Interviewer: What surface of the target does this binder cover?

Designer: The target is replication factor A protein 3 from Agaricomycetes, possibly just one domain of it. The binder, an antibody Fv, covers a patch of strands, a neighboring loop and a helical face. The structures are computed, and every verdict on binding rests on those models rather than on measurement.

Interviewer: The target sequence is: MAEHVSTRVNSARLPQYVGRTVRLACKVLKLQGETALVEASDGGQVHVRLTRDANVTDTYIEVIGSVLDESTIKMMACINMGSHLNMQLVNDTIELVHDPRFMGRIF

The starting binder is: VH: QVQLVQSGAEVKKPGSSVKVSCKASGYSFSKDRIHWVRQAPGQGLEWMGIINVKYGTRYYNQRFKGRVTITADESTSTAYMELSSLRSEDTAVYYCARQGIYNPDNIYWGQGTLVTVSS VL: DIVMTQTPLSLSVTPGQPASISCRSSQSLLIVDGSNLLHWYLQKPGQSPQLLIYKASNRFSGVPDRFSGSGSGTDFTLKISRVEAEDVGVYYCMQSLLFPYTFGQGTKLEIK

Predicted structure:
Amino acid sequence: MAEHVSTRVNSARLPQYVGRTVRLACKVLKLQGETALVEASDGGQVHVRLTRDANVTDTYIEVIGSVLDESTIKMMACINMGSHLNMQLVNDTIELVHDPRFMGRIF
Amino acid sequence: QVQLVQSGAEVKKPGSSVKVSCKASGYSFSKDRIHWVRQAPGQGLEWMGIINVKYGTRYYNQRFKGRVTITADESTSTAYMELSSLRSEDTAVYYCARQGIYNPDNIYWGQGTLVTVSS
Amino acid sequence: DIVMTQTPLSLSVTPGQPASISCRSSQSLLIVDGSNLLHWYLQKPGQSPQLLIYKASNRFSGVPDRFSGSGSGTDFTLKISRVEAEDVGVYYCMQSLLFPYTFGQGTKLEIK
């Protein structure tokens, strides 16, 4: 996936992407000043360092950001995705993208 | 209906290890998160950790870190919890509990496994 | 870790009378979708725990309507409008906001 700006991941794949930009679909659990606690599509918990200009308004968002460590992302952008998202479908799609048999061609 | 059947009671010496199994029947195990919870005699419930069966993602209560290992075998629909360096304080009933990824409010418990650690 | 504190720890109730159990968390369990990640379990004598109430106020399937849950944030209550003999056991609140998940100490309900 060298030609994509950012790869969609779940929490289990964050360690492999430290230092890289990713997309994380997640459910916002709490907003805590300059940070958010979120739940990724595979159920893992991730800490997000928010930008000053972040407009997190929905329960479900996609975070575009740099992976700081195995459980932390520094936000670059946020896409608000409404009050409902099929996280099962999202996670299954992410796992297909990362499956060598499918070569990431969909994303 | 969904059932979780755990392995039988065990008596162990201090310093040894125990591995408790939790077998699901009547459904696909790969759609579950499996929790492990223990209860010492006359005491409350203590959460030990969780595994997402499909992805292998594990989280452990730090109180047990280094002594507990949670695994799952999707092909046999069986989850395992291994506790090492056993102490008398580890005498407890050990429960597995199933939580579906798609229906996270559906939580089913195994029957419990008594592990007794004595000299 | 989020500390869960139940009161009372023991409760003795005449059949047909109401009962009330409090649970307090050391931090708010309210999430942005408006739900609270607080759950109530009953462990009857000799049995595994069973879910009664999930997300503070939702009765689990098959739970009698004499059980109700309420509260938000850090303070939660389980109520039994009319206690019956089958309600004997230990009641636990549990939070599922942060790992490790944690339980209250338990409230033992007995019949007078």

Numbering is sequential along each chain. The first step is VH K54R + VH I107V. What happens?

Designer: Predicted binding is greatly improved, and this becomes the working design. In CDR-H2, Lys54 forms a salt bridge with target Asp92, whereas arginine only grazes target Asn91 and Glu95. Position 107 in CDR-H3 has no lasting contact either way. VH Tyr102 gains packing against target Ser41, and VL Leu98 eases off target Leu37. These contacts hardly explain so large a gain.

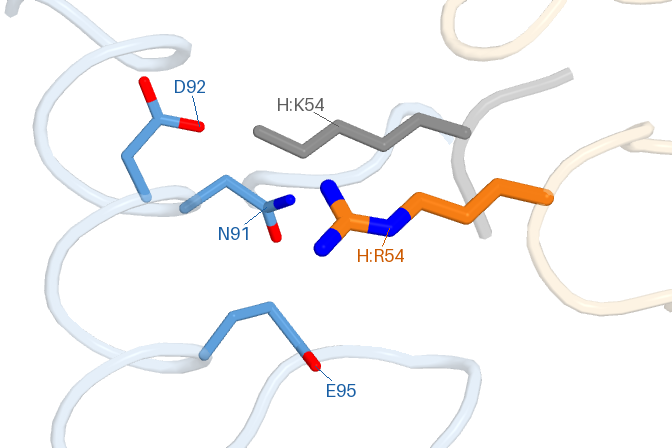
VH K54R is shown near target Asn91, Asp92 and Glu95, with the old side chain gray, the new one orange and target residues blue. Only one of the repeated predictions is pictured each time, with dashes for its possible hydrogen bonds; a bond that most other predictions lack is treated as absent in the text.

Interviewer: What about VH Y102R + VL F99Y?

Designer: It comes out far behind in the prediction. VH Tyr102, in CDR-H3, hydrogen-bonds to the backbone of target Ser41 and rests against Ser41, Met87 and Gln88, while VL Phe99 has no regular partner. The variant has no reliable placement, perhaps because a flexible, charged arginine cannot replace that ring.

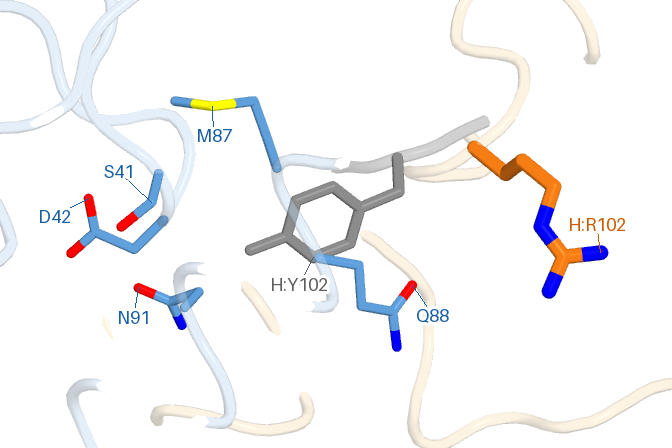
VH Y102R is shown with target Ser41, Met87 and Gln88.

Interviewer: And VH Y102P + VL L98F?

Designer: This ranks far worse, with no dependable binding mode. Proline removes the ring and hydroxyl of VH Tyr102 and may bend its loop. Phenylalanine adds bulk in CDR-L3, where Leu98 only brushes target Leu37.

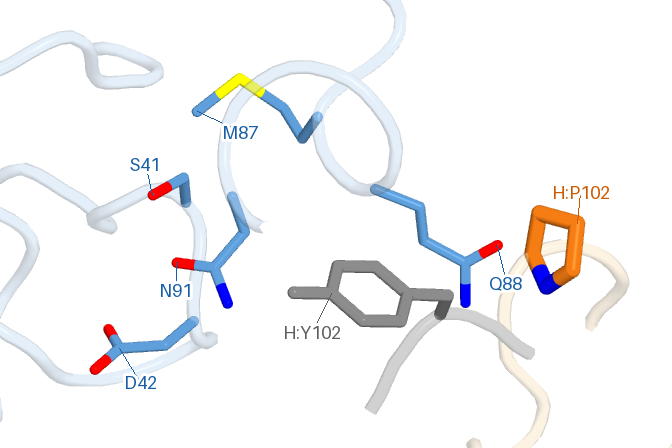
VH Y102P appears beside target Ser41, Met87 and Gln88.

Interviewer: How does VL L30V + VL I31V fare?

Designer: It is predicted to impair binding severely. In CDR-L1, the Leu30 backbone hydrogen-bonds to target Lys30, and Ile31 lies against target Leu29. Shorter valines might loosen this fit, but the variant's position is too uncertain to tell.

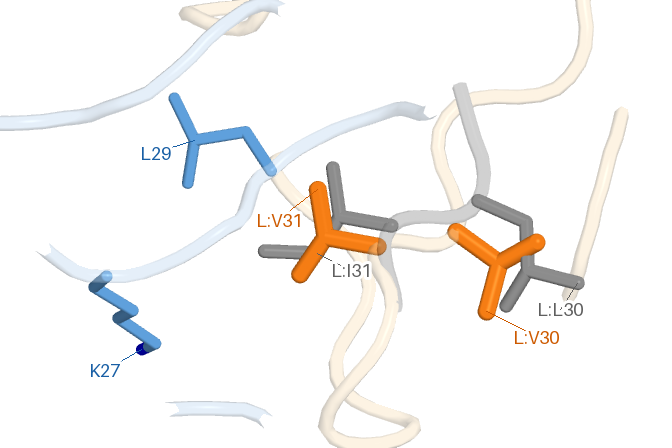
VL L30V + VL I31V is shown with target Lys27 and Leu29.

Interviewer: What does VH Y55F + VH Y102F do?

Designer: Predicted binding is sharply reduced, and no clear arrangement emerges. Both rings remain but lose their hydroxyls. VH Tyr55, in CDR-H2, hydrogen-bonds to target Asn91 and Glu95, and VH Tyr102 to the target's Ser41 backbone. Aromatic packing alone therefore seems insufficient on this polar surface.

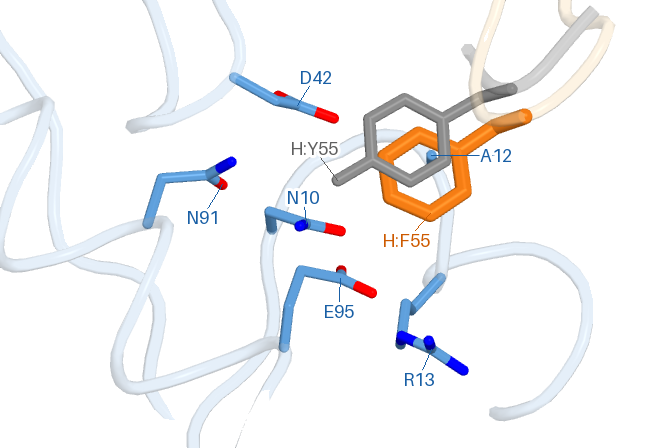
VH Y55F appears among target Ala12, Asp42, Asn91 and Glu95.

Interviewer: Next is VH N52H + VH Y102R.

Designer: That ranks far worse, without a trustworthy placement. Asn52 in CDR-H2 hydrogen-bonds to the backbone of target Asp42, and a bulkier histidine may miss that geometry. Losing VH Tyr102 could also account for the result.

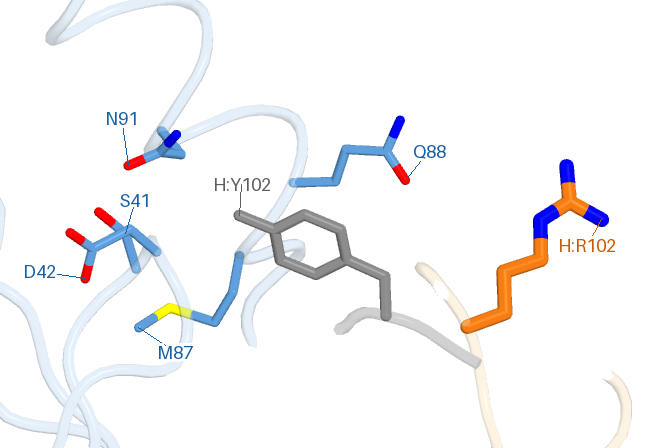
VH Y102R is laid onto the earlier design's pose beside target Ser41, Met87 and Gln88.

Interviewer: And VH R33N + VH T57V?

Designer: The pair is predicted to destabilize the complex greatly. Arg33 in CDR-H1 only skims target Gly43, as Thr57 in CDR-H2 does target Ala12. Such light contacts don't explain why the variant has no convincing fit.

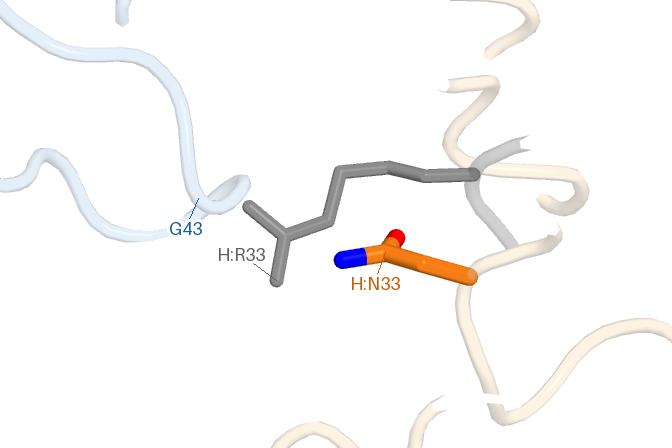
VH R33N is shown next to target Gly43.

Interviewer: What comes of VL D33T + VL L97I?

Designer: It falls far behind in the prediction, its position unresolved. Threonine cannot keep the salt bridge between Asp33 in CDR-L1 and target Lys27. Leu97 in CDR-L3 leans on target Lys30 and hydrogen-bonds through its backbone to target Gln45, a fit that isoleucine's different branching might disturb.

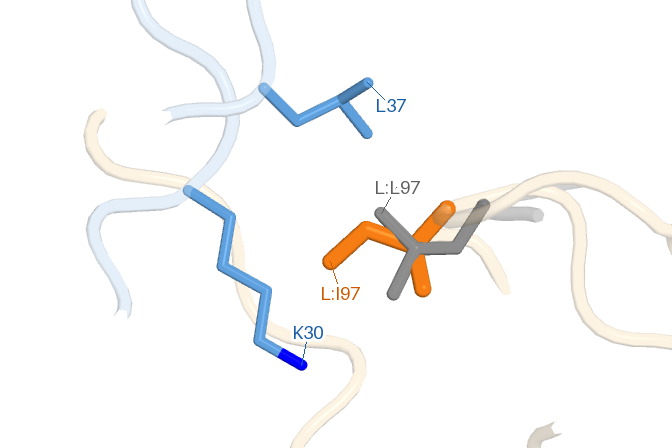
VL L97I appears with target Lys30 and Leu37.

Interviewer: The working design still carries only the first step's swaps. What about VH R54K + VH R58T?

Designer: This is predicted to improve binding, and both swaps are kept. VH Arg54 brushes target Asn91 and Glu95, and the restored lysine brushes only Glu95. Position 58, also in CDR-H2, has no persistent contact before or after, so the contacts leave the gain unexplained.

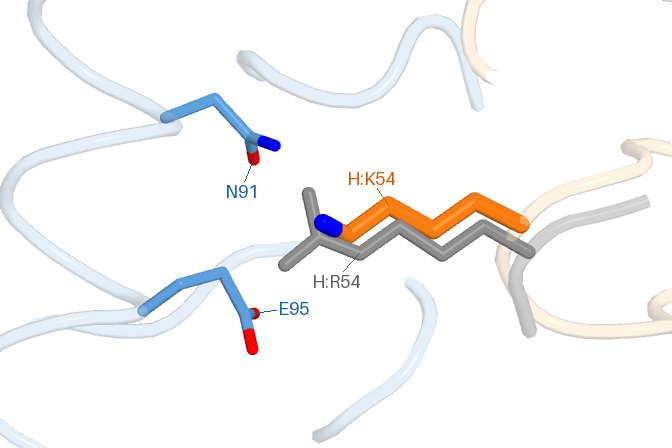
VH R54K is shown near target Asn91 and Glu95.

Interviewer: How about VH T57P + VH Y102F?

Designer: Predicted binding is greatly reduced. VH Phe102 still rests on target Met87 and Gln88 but lacks the hydrogen bond to Ser41, and VH Pro57 loses threonine's light touch on target Ala12. VH Tyr55 also loses its bonds to target Asn10 and Glu95, and VH Lys31 its packing against target Gln88. The missing hydroxyl and a distorted CDR-H2 are both plausible causes.

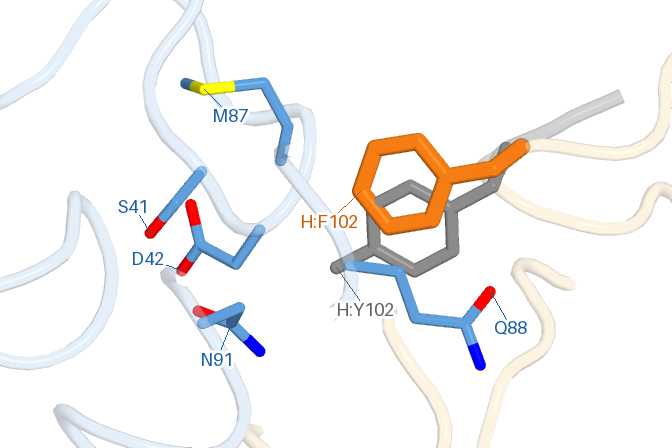
VH Y102F appears beside target Ser41, Met87 and Gln88.

Interviewer: And VH R33F + VL F99R?

Designer: It comes out ahead in the prediction and becomes the working design. Going in, VH Arg33 has a salt bridge to target Glu39 and a hydrogen bond to the Gly43 backbone. Phenylalanine trades these for packing against that glycine, whose lack of a side chain may let a ring lie close. In CDR-L3, Arg99 lightly reaches target Gly43 and Gln45, where Phe99 has no lasting contact. Either swap could be responsible.

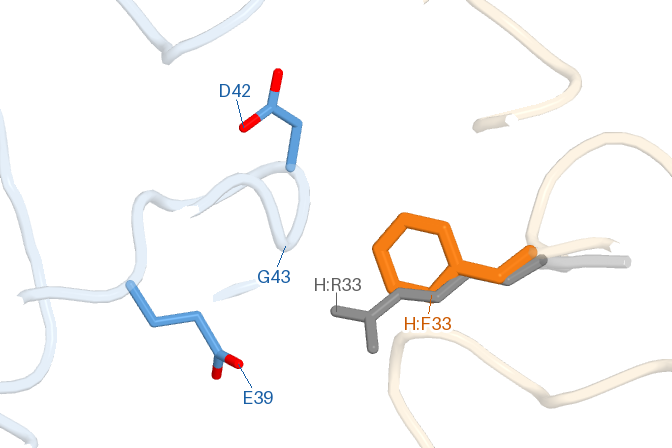
VH R33F is shown with target Glu39, Asp42 and Gly43.

Interviewer: What follows from VH Y102K + VL D33Y?

Designer: It ranks far worse, and no credible placement emerges. Lysine lacks the ring that VH Tyr102 sets against target Ser41, Met87 and Gln88, while VL Tyr33 offers target Lys27 no opposite charge.

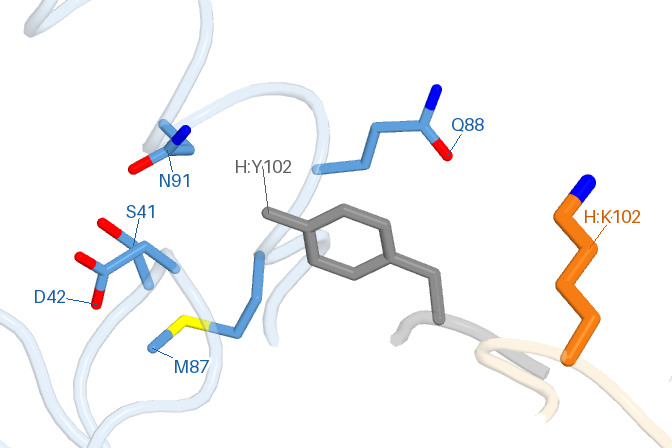
VH Y102K is laid onto the earlier design's pose near target Ser41, Met87 and Gln88.

Interviewer: And VL S28F + VL D33F?

Designer: These are predicted to impair binding heavily, leaving the arrangement uncertain. VL Ser28 hydrogen-bonds through its backbone to target Lys30, and VL Asp33 pairs with target Lys27. The swaps remove that charge pairing and may crowd CDR-L1.

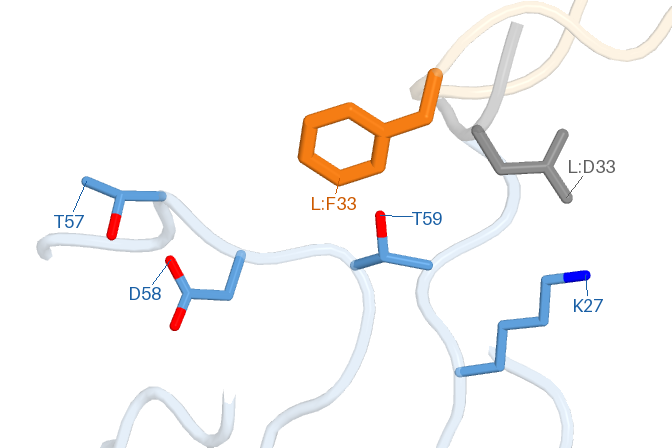
VL D33F is laid onto the earlier design's pose by target Lys27, Thr57, Asp58 and Thr59.

Interviewer: Where does VH Y55T + VL I31V land?

Designer: It comes out behind in the prediction. VH Thr55 keeps contact with target Ala12 but loses tyrosine's hydrogen bonds to Asn10, Asn91 and Glu95 and its packing against Asp42 and Glu95. VH Thr57 also slips off target Ala12. VL Val31 still meets target Leu29, so threonine's short reach is the likelier cause.

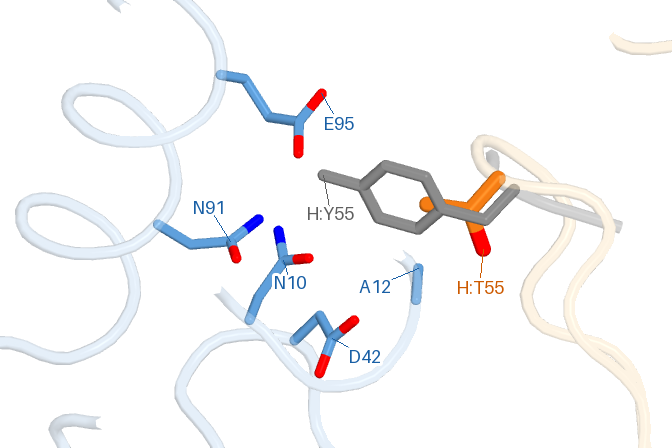
VH Y55T appears among target Asn10, Ala12, Asp42, Asn91 and Glu95.

Interviewer: What about VH Y55S + VL I31Y?

Designer: Predicted binding is reduced drastically, with no settled orientation. Serine is probably too short to span the polar partners of VH Tyr55, and tyrosine may be too large where VL Ile31 meets target Leu29.

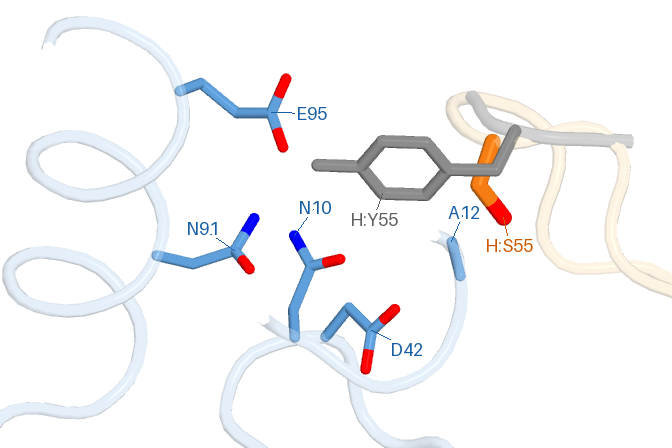
VH Y55S is laid onto the earlier design's pose among target Asn10, Asn91 and Glu95.

Interviewer: And VH K54R + VH I101V?

Designer: Predicted binding is essentially unchanged, so the working design stays. VH Arg54 forms a salt bridge with target Asp92 in place of lysine's faint contact with Glu95. In CDR-H3, Val101 grazes target Asp42 and Gly43 just as isoleucine does. A new salt bridge need not help, possibly because water competes for both charges.

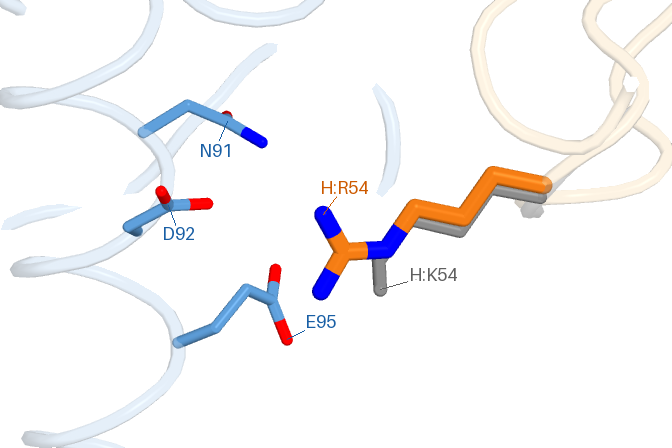
VH K54R is shown beside target Asn91, Asp92 and Glu95.

Interviewer: How does VL L98V + VL R99N do?

Designer: It is predicted to destabilize the complex substantially. The shorter CDR-L3 side chains lose their light contacts, position 98 with target Leu37 and position 99 with target Gly43 and Gln45. The binder shifts, VH Thr57 leaves target Ala12, and VL Leu30 loses its backbone bond to target Lys30. These marginal residues may help set the orientation.

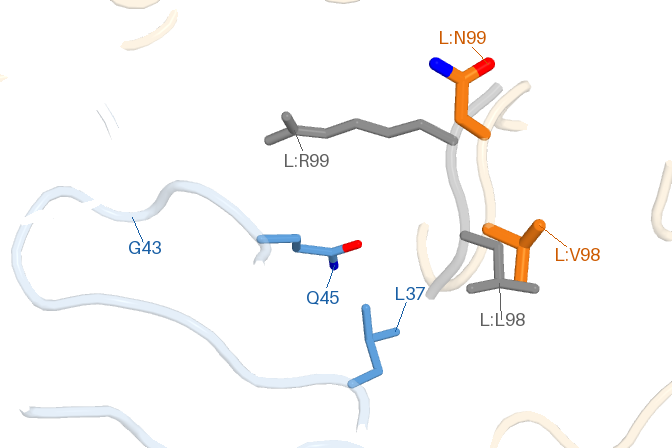
VL L98V + VL R99N appears with target Leu37, Gly43 and Gln45.

Interviewer: And VL L30D + VL V32L?

Designer: It ranks about level and is not carried forward. VL Asp30 keeps the backbone bond to target Lys30. VL Leu32 keeps its backbone pairing with target Leu29 and its packing against Val28, though it no longer packs against Leu29. Backbone bonds can survive a change of side chain, which may explain the tolerance.

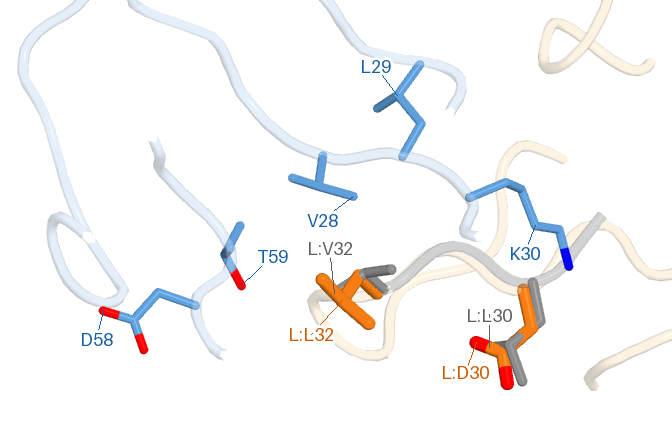
VL L30D + VL V32L is shown with target Val28, Leu29 and Lys30.

Interviewer: Which design is best overall?

Designer: The one carrying VH R33F + VH R58T + VH I107V + VL F99R, with VH Lys54 restored. It ranks far better than the start, and its interface is predicted with confidence.

Its sequence is: VH: QVQLVQSGAEVKKPGSSVKVSCKASGYSFSKDFIHWVRQAPGQGLEWMGIINVKYGTTYYNQRFKGRVTITADESTSTAYMELSSLRSEDTAVYYCARQGIYNPDNVYWGQGTLVTVSS VL: DIVMTQTPLSLSVTPGQPASISCRSSQSLLIVDGSNLLHWYLQKPGQSPQLLIYKASNRFSGVPDRFSGSGSGTDFTLKISRVEAEDVGVYYCMQSLLRPYTFGQGTKLEIK

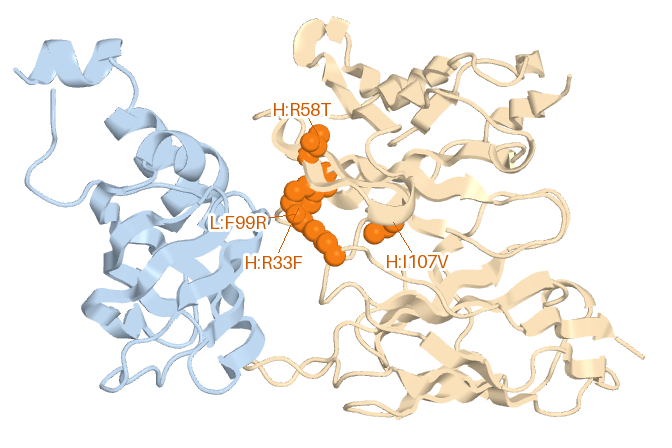
The whole final complex shows the target in pale blue and the binder in pale orange, with side chains that differ from the start as orange spheres.

Interviewer: So what does this target want from a binder?

Designer: The predictions favor tyrosines at VH 55 and VH 102, each combining a ring for packing with a hydroxyl for hydrogen bonding. The former reaches target Asn10, Asn91 and Glu95, and the latter links target Ser41 with Met87 and Gln88. Along the target's loop, the best model places VH Asn52 at the Asp42 backbone and VH Phe33 against Gly43.

On the strands, the predictions favor an acidic VL Asp33 facing target Lys27, aliphatic side chains at VL 31, 32 and 97, and a CDR-L1 backbone able to bond with target Leu29 and Lys30.

They argue against shortening those tyrosines or stripping their hydroxyls, neutralizing VL Asp33, putting bulky aromatics into CDR-L1, or trimming VL Leu98 and Arg99 together. Because the swaps come in pairs, each preference at a single position remains an inference.